Shaping an antibody against a Lacinutrix HMA domain

The starting design is an antibody Fv that sits across two helical stretches of an HMA domain-containing protein from Lacinutrix.

Target: MKAIVISKNAKEYTFIKDCIANTKGVSNLEVDIINNKFIFDFSTHNIIEGLREKLIAFGFVVEFIY

Starting design: VH: QVQLVQSGAEVKKPGSSVKVSCKASGGSFSKYAISWVRQAPGQGLEWMGRIFPIDGDTNYAQKFQGRVTITADKSTSTAYMELSSLRSEDTAVYYCARLGKKTSEYYNHPGLDVWGQGTAVTVSS VL: DIQMTQSPSSLSASVGDRVTITCRASQSVYSRLSWYQQKPGKAPKLLIYAASSLQSGVPSRFSGSGSGTDFTLTITSLQPEDFATYYCQQIASPTETFGQGTKVEIK

Backbone model:
Amino acid sequence: MKAIVISKNAKEYTFIKDCIANTKGVSNLEVDIINNKFIFDFSTHNIIEGLREKLIAFGFVVEFIY
Amino acid sequence: QVQLVQSGAEVKKPGSSVKVSCKASGGSFSKYAISWVRQAPGQGLEWMGRIFPIDGDTNYAQKFQGRVTITADKSTSTAYMELSSLRSEDTAVYYCARLGKKTSEYYNHPGLDVWGQGTAVTVSS
Amino acid sequence: DIQMTQSPSSLSASVGDRVTITCRASQSVYSRLSWYQQKPGKAPKLLIYAASSLQSGVPSRFSGSGSGTDFTLTITSLQPEDFATYYCQQIASPTETFGQGTKVEIK
């Protein structure tokens, strides 16, 4: 399954990238810096909910498309 | 209202381990990050590590890597910090603290907004 | 880990004084900087988050400014209850480093 994360906090892309990349069940992460998009494969919907909560906990305003 | 209540003071011998608990009440435990911070007598605050209870993901300060283990039990809303191979310089007050969660679109960078009361750990040589 | 350096390490001031404490990061932490107040025997208390946002219940005489590497905490009219130790903390990396602290003492 493929997801796109779009962040309103675009200048901190390295932290968001590392947070996504270190999440178990995420693979093939690609970063589109110009459009503030993080594109990746995920194995279960629970991973997306966990990732959403982690990014929110760090104060990111994010949208998930999947 | 959110509260963090920690386990009681401990006296330990060098070379042993200590496990401090931090029980959350009054909120969703699994949706907040919990950090562990210690303070030696007369010294400043020292960040040890953090856990996201939602998936158990952890990060540790380089100084404590290999000696600290942070865990969480969602069913009891309790986080734990275990420090092994104790030395006299590990004598400190150990705090747990919650990383604040804001839903406002203007809020980007939370802080540690709720703190436990602290747990005194004494390592006697 | 990102290093956080506070200045000064201590200061003496009188009630009513304007107090300025600085915090410098070894690399950009953007605006992911918090300030805490700690009194002896007590847990720290969050004052400022996101470099300049005042935590609920904190008096307006406290303010924060800065971004990137250089940050300032200002107390515009020091009160008797403000004699404490103040810490900055960054949350811009996977680790959450504190400054060494600034003790504000009565003159």
């Amino acid at each position: 399954m493929k997801a796109i994360v779009i962040s309103k906090n675009a200048k901190e892309y390295t932290f968001i990238k590392d947070c996504i990349a270190n999440t178990k069940g995420v693979s093939n992460l690609e970063v589109d810096i110009i459009n503030n998009k993080f594109i990746f494969d995920f194995s279960t919907h629970n991973i997306i909910e966990g990732l959403r909560e982690k990014l929110i906990a760090f104060g990111f305003v994010v949208e998930f498309i999947y | 209202q959110v509260q963090l209540v920690q386990s009681g003071a401990e006296v330990k011998k060098p070379g042993s381990s200590v496990k401090v608990s931090c029980k959350a009440s009054g909120g969703s435990f699994s949706k907040y990050a919990i950090s562990w911070v210690r303070q030696a007598p007369g010294q400043g605050l020292e960040w040890m590590g953090r856990i996201f209870p939602i998936d158990g993901d952890t990060n540790y300060a380089q100084k404590f890597q290999g000696r600290v283990t942070i865990t969480a039990d969602k069913s009891t809303s309790t986080a734990y910090m275990e420090l092994s191979s104790l030395r006299s310089e590990d004598t400190a007050v150990y705090y747990c603290a919650r990383l604040g969660k804001k839903t406002s679109e203007y809020y980007n960078h939370p802080g540690l907004d709720v703190w436990g009361q602290g747990t005194a750990v004494t390592v006697s040589s | 880990d990102i290093q956080m350096t506070q200045s000064p390490s201590s200061l003496s001031a009188s009630v009513g004084d304007r107090v300025t404490i600085t915090c410098r990061a070894s690399q950009s932490v953007y605006s992911r900087l918090s300030w805490y107040q700690q009194k002896p025997g007590k847990a720290p208390k969050l004052l400022i988050y996101a470099a300049s946002s005042l935590q609920s219940g904190v008096p307006s005489r406290f303010s924060g400014s800065g971004s990137g590497t250089d940050f300032t905490l200002t107390i515009t009219s020091l009160q008797p209850e403000d004699f404490a130790t103040y810490y900055c903390q960054q949350i811009a990396s996977p680790t959450e480093t504190f400054g060494q602290g600034t003790k504000v003492e009565i003159k």

Computation, not measurement, supplies every structure here and every judgment of whether binding rises, falls or holds. Numbering runs sequentially along each chain, and binder residues are marked VH or VL.

VH R50, F52, L99 and P110 gather around target F58. VH D55 and D57 form salt bridges with target K54, and VH K101 with target E53. VL Y30 lies against target K11 and E12, while VL R32 pairs with E12 and hydrogen-bonds to the backbone of F58.

What does VH P110F + VL P94I do, when the first proline rests on target F58 and G59 and the second grazes F15? The pair is predicted to be harmless, but no real improvement, so the starting design stays. VL I94 reaches target F15, D18 and C19, while VH F110 keeps only F58. Gains and losses may cancel.

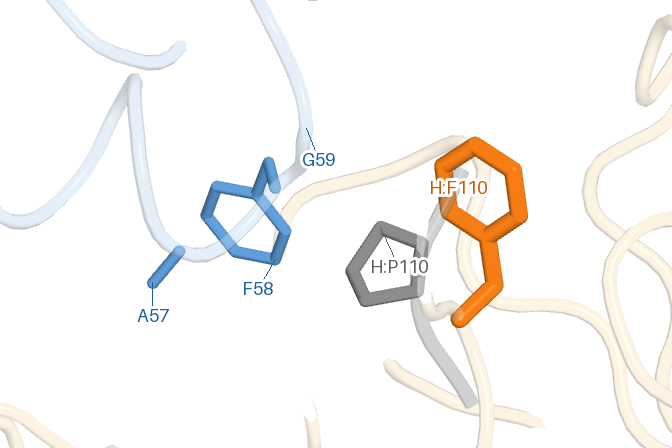
VH P110F beside target A57, F58 and G59, with the old side chain gray, the new one orange and target residues blue. These views use one predicted model apiece and draw its polar contacts as dashes; a bond that most other predictions lack is treated as absent in the text.

What about VH L99H + P110R, replacing two residues that lie against target F58? Predicted affinity increases greatly, making this the best design so far. VH H99 stays on F58, R110 finds no stable partner, and VH N59 gains a hydrogen bond to target D18. Histidine's ring may suit the aromatic F58, though this pair cannot apportion credit.

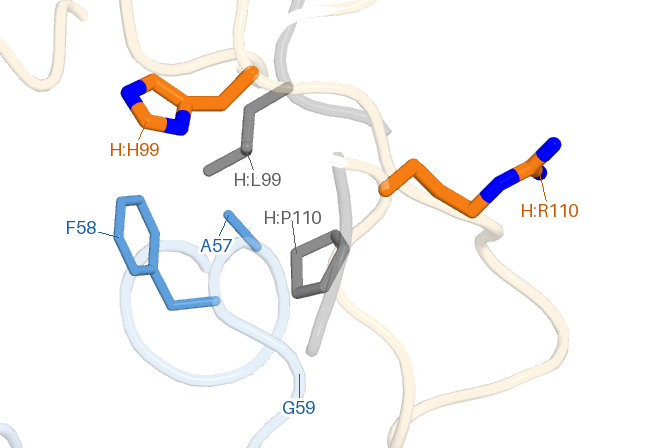
VH L99H + P110R near target A57, F58 and G59.

Does that contact with target F58 need histidine, or will VH H99L serve? The candidate comes out far behind in the prediction, with no reliable binding mode. Histidine therefore matters alongside VH R110, although leucine was workable in the starting design.

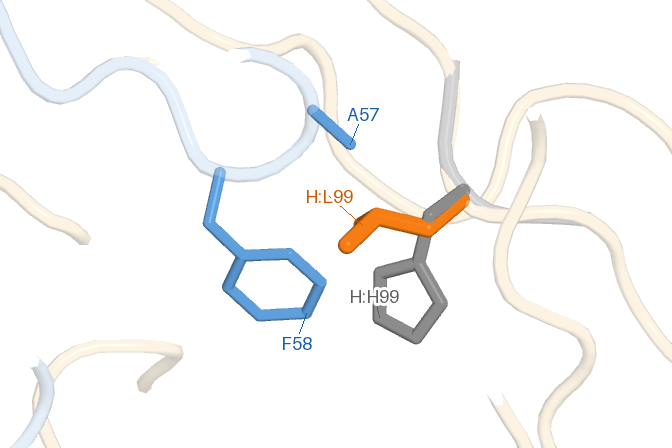
VH H99L overlaid on the earlier pose, near target A57 and F58.

Can VH F52Y add a hydroxyl to the ring that touches target K54 and F58? This is predicted to be very harmful, and the complex becomes uncertain. Perhaps the site has no room or partner for a polar tip.

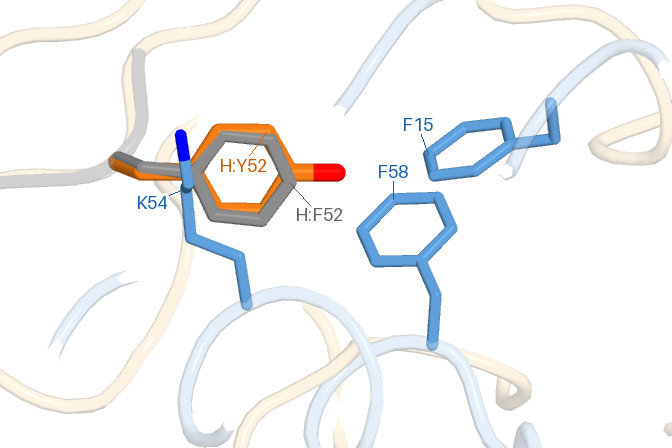
VH F52Y overlaid on the earlier pose, near target F15, K54 and F58.

How does VH H99L + N108H fare, changing the contact with target F58 and an asparagine that brushes G59? Predicted affinity decreases sharply, and no dependable pose emerges. VH H99L did this alone, so we learn only that N108H does not rescue it.

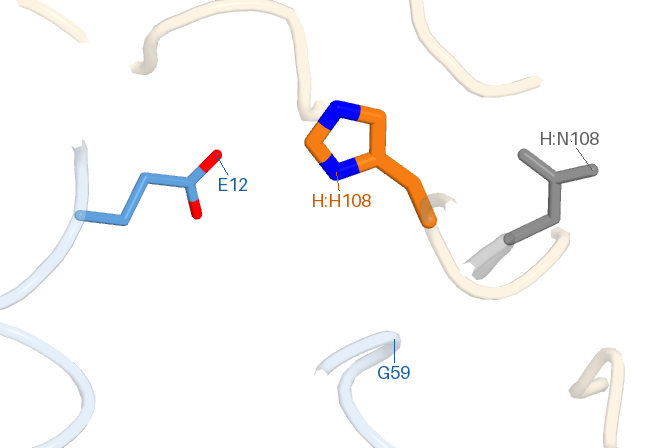
VH N108H near target E12 and G59.

What happens with VH D57E + K101D + Y106M + VL S93L? The old residues respectively pair with target K54, pair with E53 while touching A57, rest on V61, and skim F15. The candidate falls far behind in the prediction, without a trustworthy pose. An acid facing target E53 could be repelled, but no mutation is isolated.

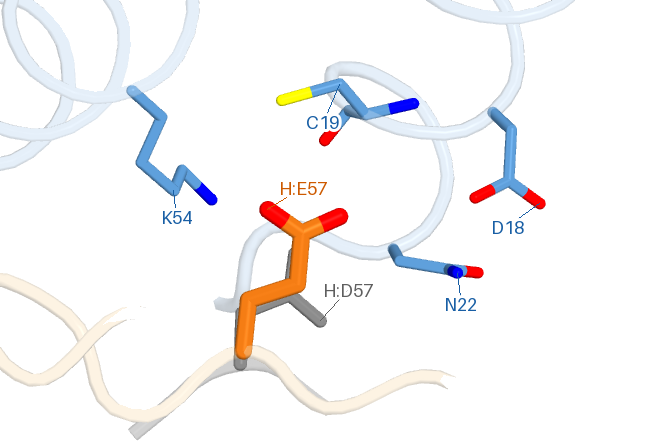
VH D57E overlaid on the earlier pose, near target D18, C19, N22 and K54.

And VH K101Y + R110P + VL I91V + P94L? VH K101 bridges to target E53 and R110 has no regular contact; VL I91 grazes target F15 and F58, and P94 touches T14, F15 and D18. The set is predicted to be helpful, and all four mutations carry forward. VL L94 covers target F15, D18 and C19, and VH P110 returns to F58. VH Y101 makes no lasting contact, but VH K31 takes over the bridge to E53. Better nonpolar packing may contribute.

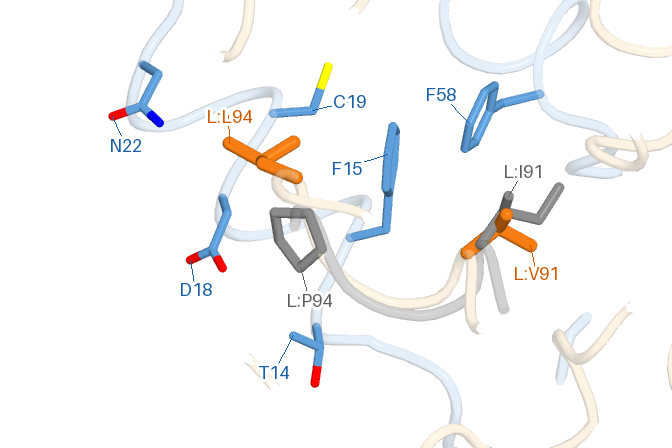
VL P94L + I91V near target T14, F15, D18, C19, N22 and F58.

Where does VH H99L + N108R + VL A92T + L94S lead? VH H99 touches target F58, and N108 now hydrogen-bonds to the backbone of target I56. VL A92 skims target T14 and F15, and L94 covers F15, D18 and C19. Predicted affinity decreases steeply, leaving the placement unresolved. Several contacts are disturbed together, so blame cannot be assigned.

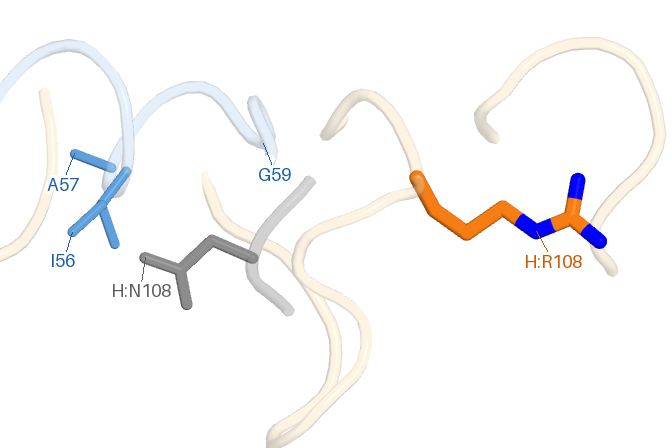
VH N108R overlaid on the earlier pose, near target I56, A57 and G59.

What follows from VH D55Y + Y107H + VL R32S + E96D? VH D55 and VL R32 bridge to target K54 and E12, VH Y107 rests on target V61, and VL E96 is just within reach of F58. The combination is predicted to be very harmful, with no convincing pose. Removing two salt bridges is a plausible cause.

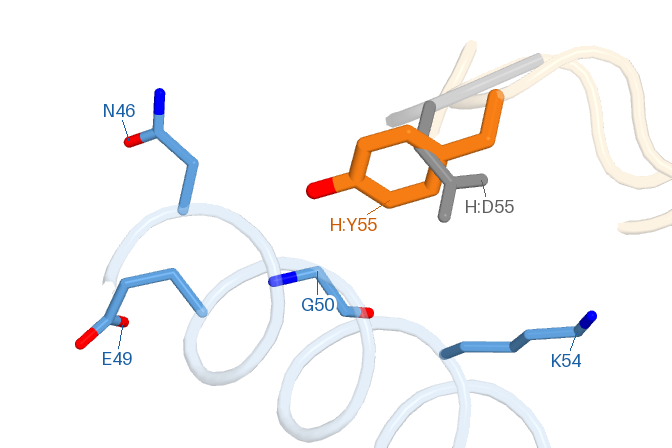
VH D55Y near target N46, E49, G50 and K54.

What does VH N108P do to a position that touches target A57 and bonds to the backbone of I56? It comes out behind in the prediction. Proline keeps neither contact, and its inability to donate a hydrogen bond is the likely cost.

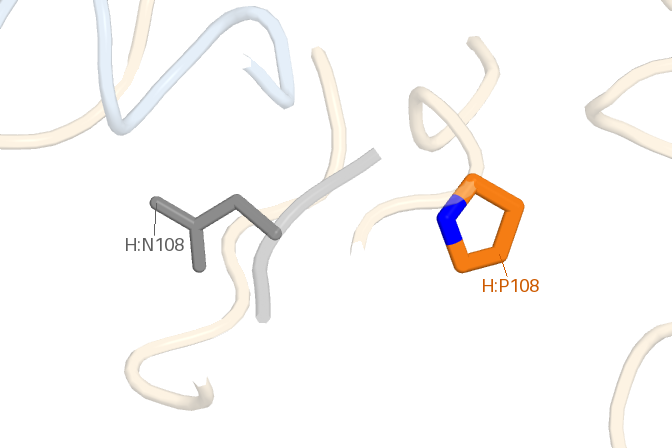
VH N108P, with the earlier binder overlaid on the new pose.

How does VL L94Y change things where leucine meets target F15, D18 and C19? Predicted affinity increases, and this becomes the best design so far. Tyrosine keeps those contacts and extends to target N22, which also gains hydrogen bonds from VH D57 and the backbone of VH T58. The larger ring probably covers this helix more fully.

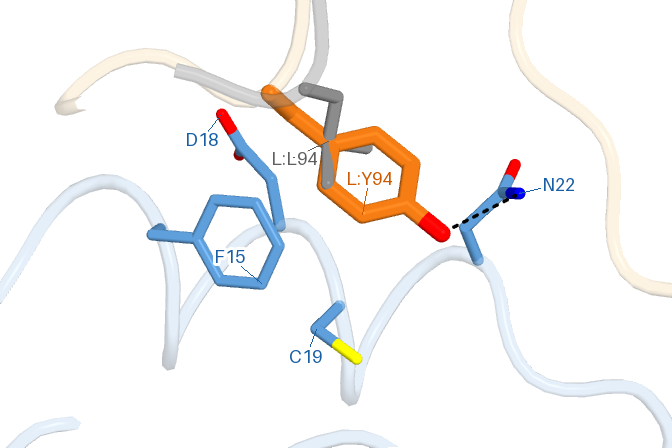
VL L94Y against target F15, D18, C19 and N22.

What of VH H99N + E105I, whose old side chains touch target F58 and I56 respectively? The pair is predicted to be harmful. VH N99 stays on F58 and adds a hydrogen bond to the backbone of target A57, but I105 loses hold of I56. Either that loss or the missing histidine ring could outweigh the new bond.

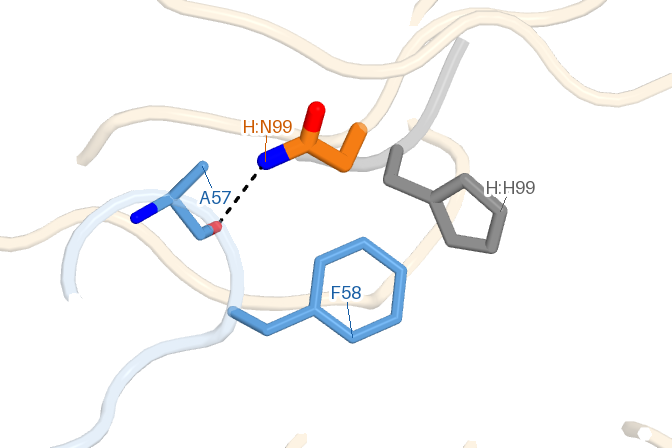
VH H99N near target A57 and F58.

Can VH D55S stand in for an aspartate paired with target K54? Predicted affinity decreases greatly. Serine hydrogen-bonds to target E53 instead, the binder shifts, and VH K31 loses its bridge to E53. The negative charge seems to help hold the interface in position.

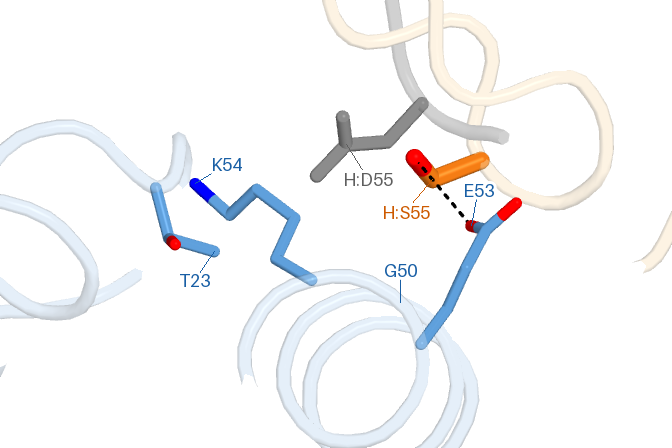
VH D55S near target T23, G50, E53 and K54.

What results from VH G100H + P110G, where glycine brushes target A57 and proline lies on F58? This candidate comes out far behind in the prediction. Both new residues make only glancing contact. Glycine at 110 may loosen the loop, or histidine may strain it; lost contact alone is a weak explanation, since VH R110 managed without one.

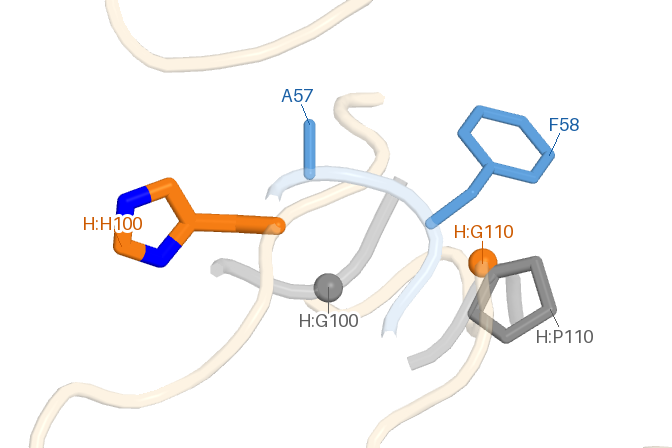
VH P110G + G100H near target A57 and F58.

How about VH D55Y + VL Y30F, altering the bridge to target K54 and a hydrogen bond to the backbone of target K11? The prediction puts it far behind. VH Y55 lies on target G50 and E53, and VL F30 still touches K11 and E12, but both polar links vanish. As with serine, losing the charge at VH 55 probably matters.

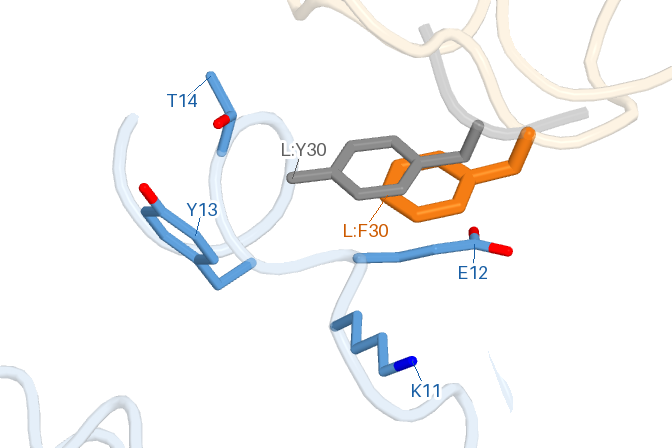
VL Y30F near target K11, E12, Y13 and T14.

What comes of VH A33G + R50T + I54V + VL R32Y? In order, the old residues graze target F58, touch F15 and F58, touch E53 and K54, and bind E12, F58 and F60. Predicted affinity decreases heavily, and no pose is credible. Losing both arginines around F58 may be responsible, though neither is tested alone.

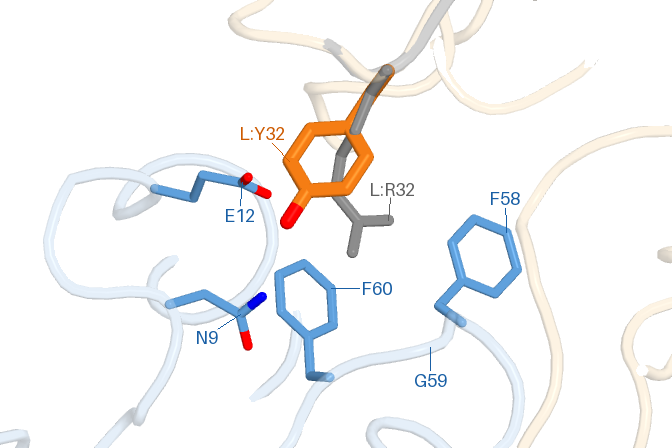
VL R32Y overlaid on the earlier pose, near target N9, E12, F58, G59 and F60.

What does VH D57Y make of a position that pairs with target K54 and hydrogen-bonds to N22? It is predicted to be very harmful. Tyrosine spreads over target F15, C19, N22 and K54 and hydrogen-bonds to D18 and the backbone of C19, yet the salt bridge is gone. Broader contact apparently cannot replace that charge.

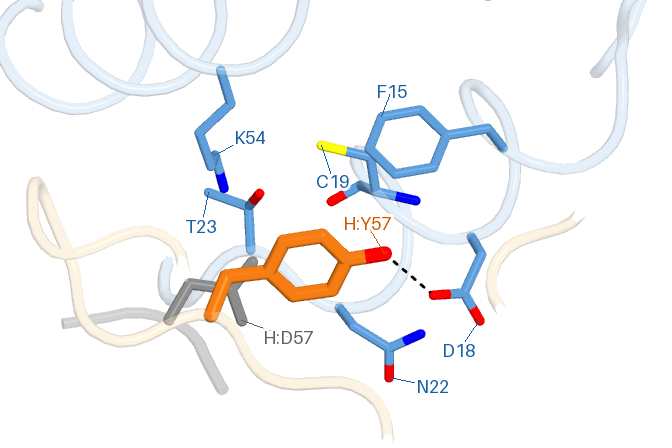
VH D57Y among target F15, D18, C19, N22, T23 and K54.

How does VH I54V + D55F + E105I + VL S93G turn out? VH I54 touches target E53 and K54, D55 bridges to K54, E105 touches I56, and VL S93 skims target T14 and F15. The candidate lands far behind in the prediction, with no settled pose. This fits the other replacements of VH D55, without isolating it.

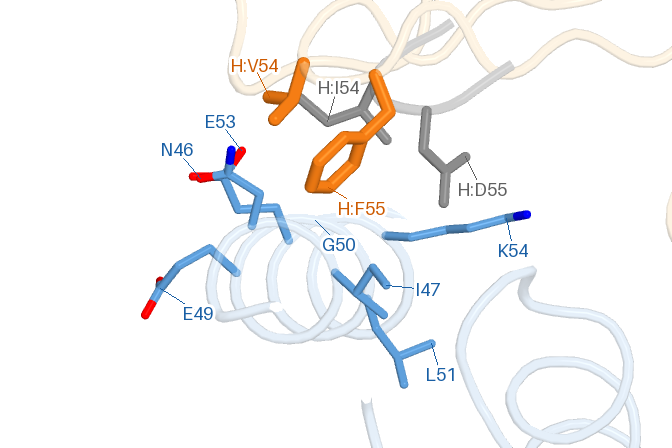
VH D55F + I54V near target G50, E53, K54 and their neighbours.

The best design overall carries VH L99H + K101Y + VL I91V + P94Y. It comes out far ahead of the start in the prediction, with a confidently modelled interface.

Final design: VH: QVQLVQSGAEVKKPGSSVKVSCKASGGSFSKYAISWVRQAPGQGLEWMGRIFPIDGDTNYAQKFQGRVTITADKSTSTAYMELSSLRSEDTAVYYCARHGYKTSEYYNHPGLDVWGQGTAVTVSS VL: DIQMTQSPSSLSASVGDRVTITCRASQSVYSRLSWYQQKPGKAPKLLIYAASSLQSGVPSRFSGSGSGTDFTLTITSLQPEDFATYYCQQVASYTETFGQGTKVEIK

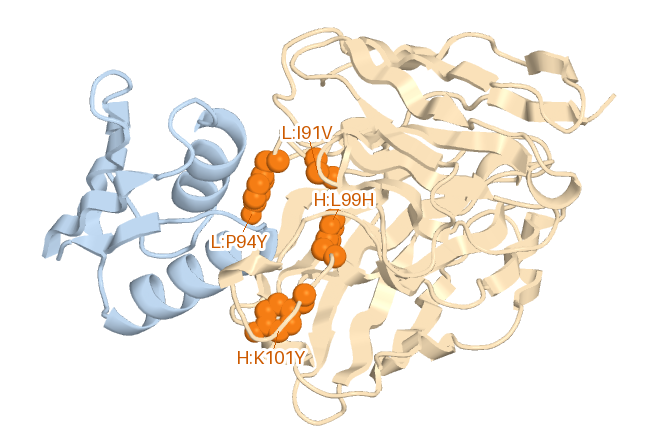
The final complex, with the target pale blue, the binder pale orange and side chains that differ from the start as orange spheres.

What does this target want? Around target F58, the predictions favor histidine at VH 99 and phenylalanine at VH 52, accompanied by VH R50 and P110. They favor aspartates at VH 55 and 57 facing target K54, a tyrosine at VL 94 spanning target F15 to N22, and a hydrogen-bond donor at VH 108 for the backbone of target I56. VH K31 and VL R32 supply positive partners for target E53 and E12, though neither is tested alone. The predictions disfavor a hydroxyl on VH F52, a return to leucine at VH 99, proline at VH 108, and trading either aspartate for a neutral side chain, even one that touches more of the target.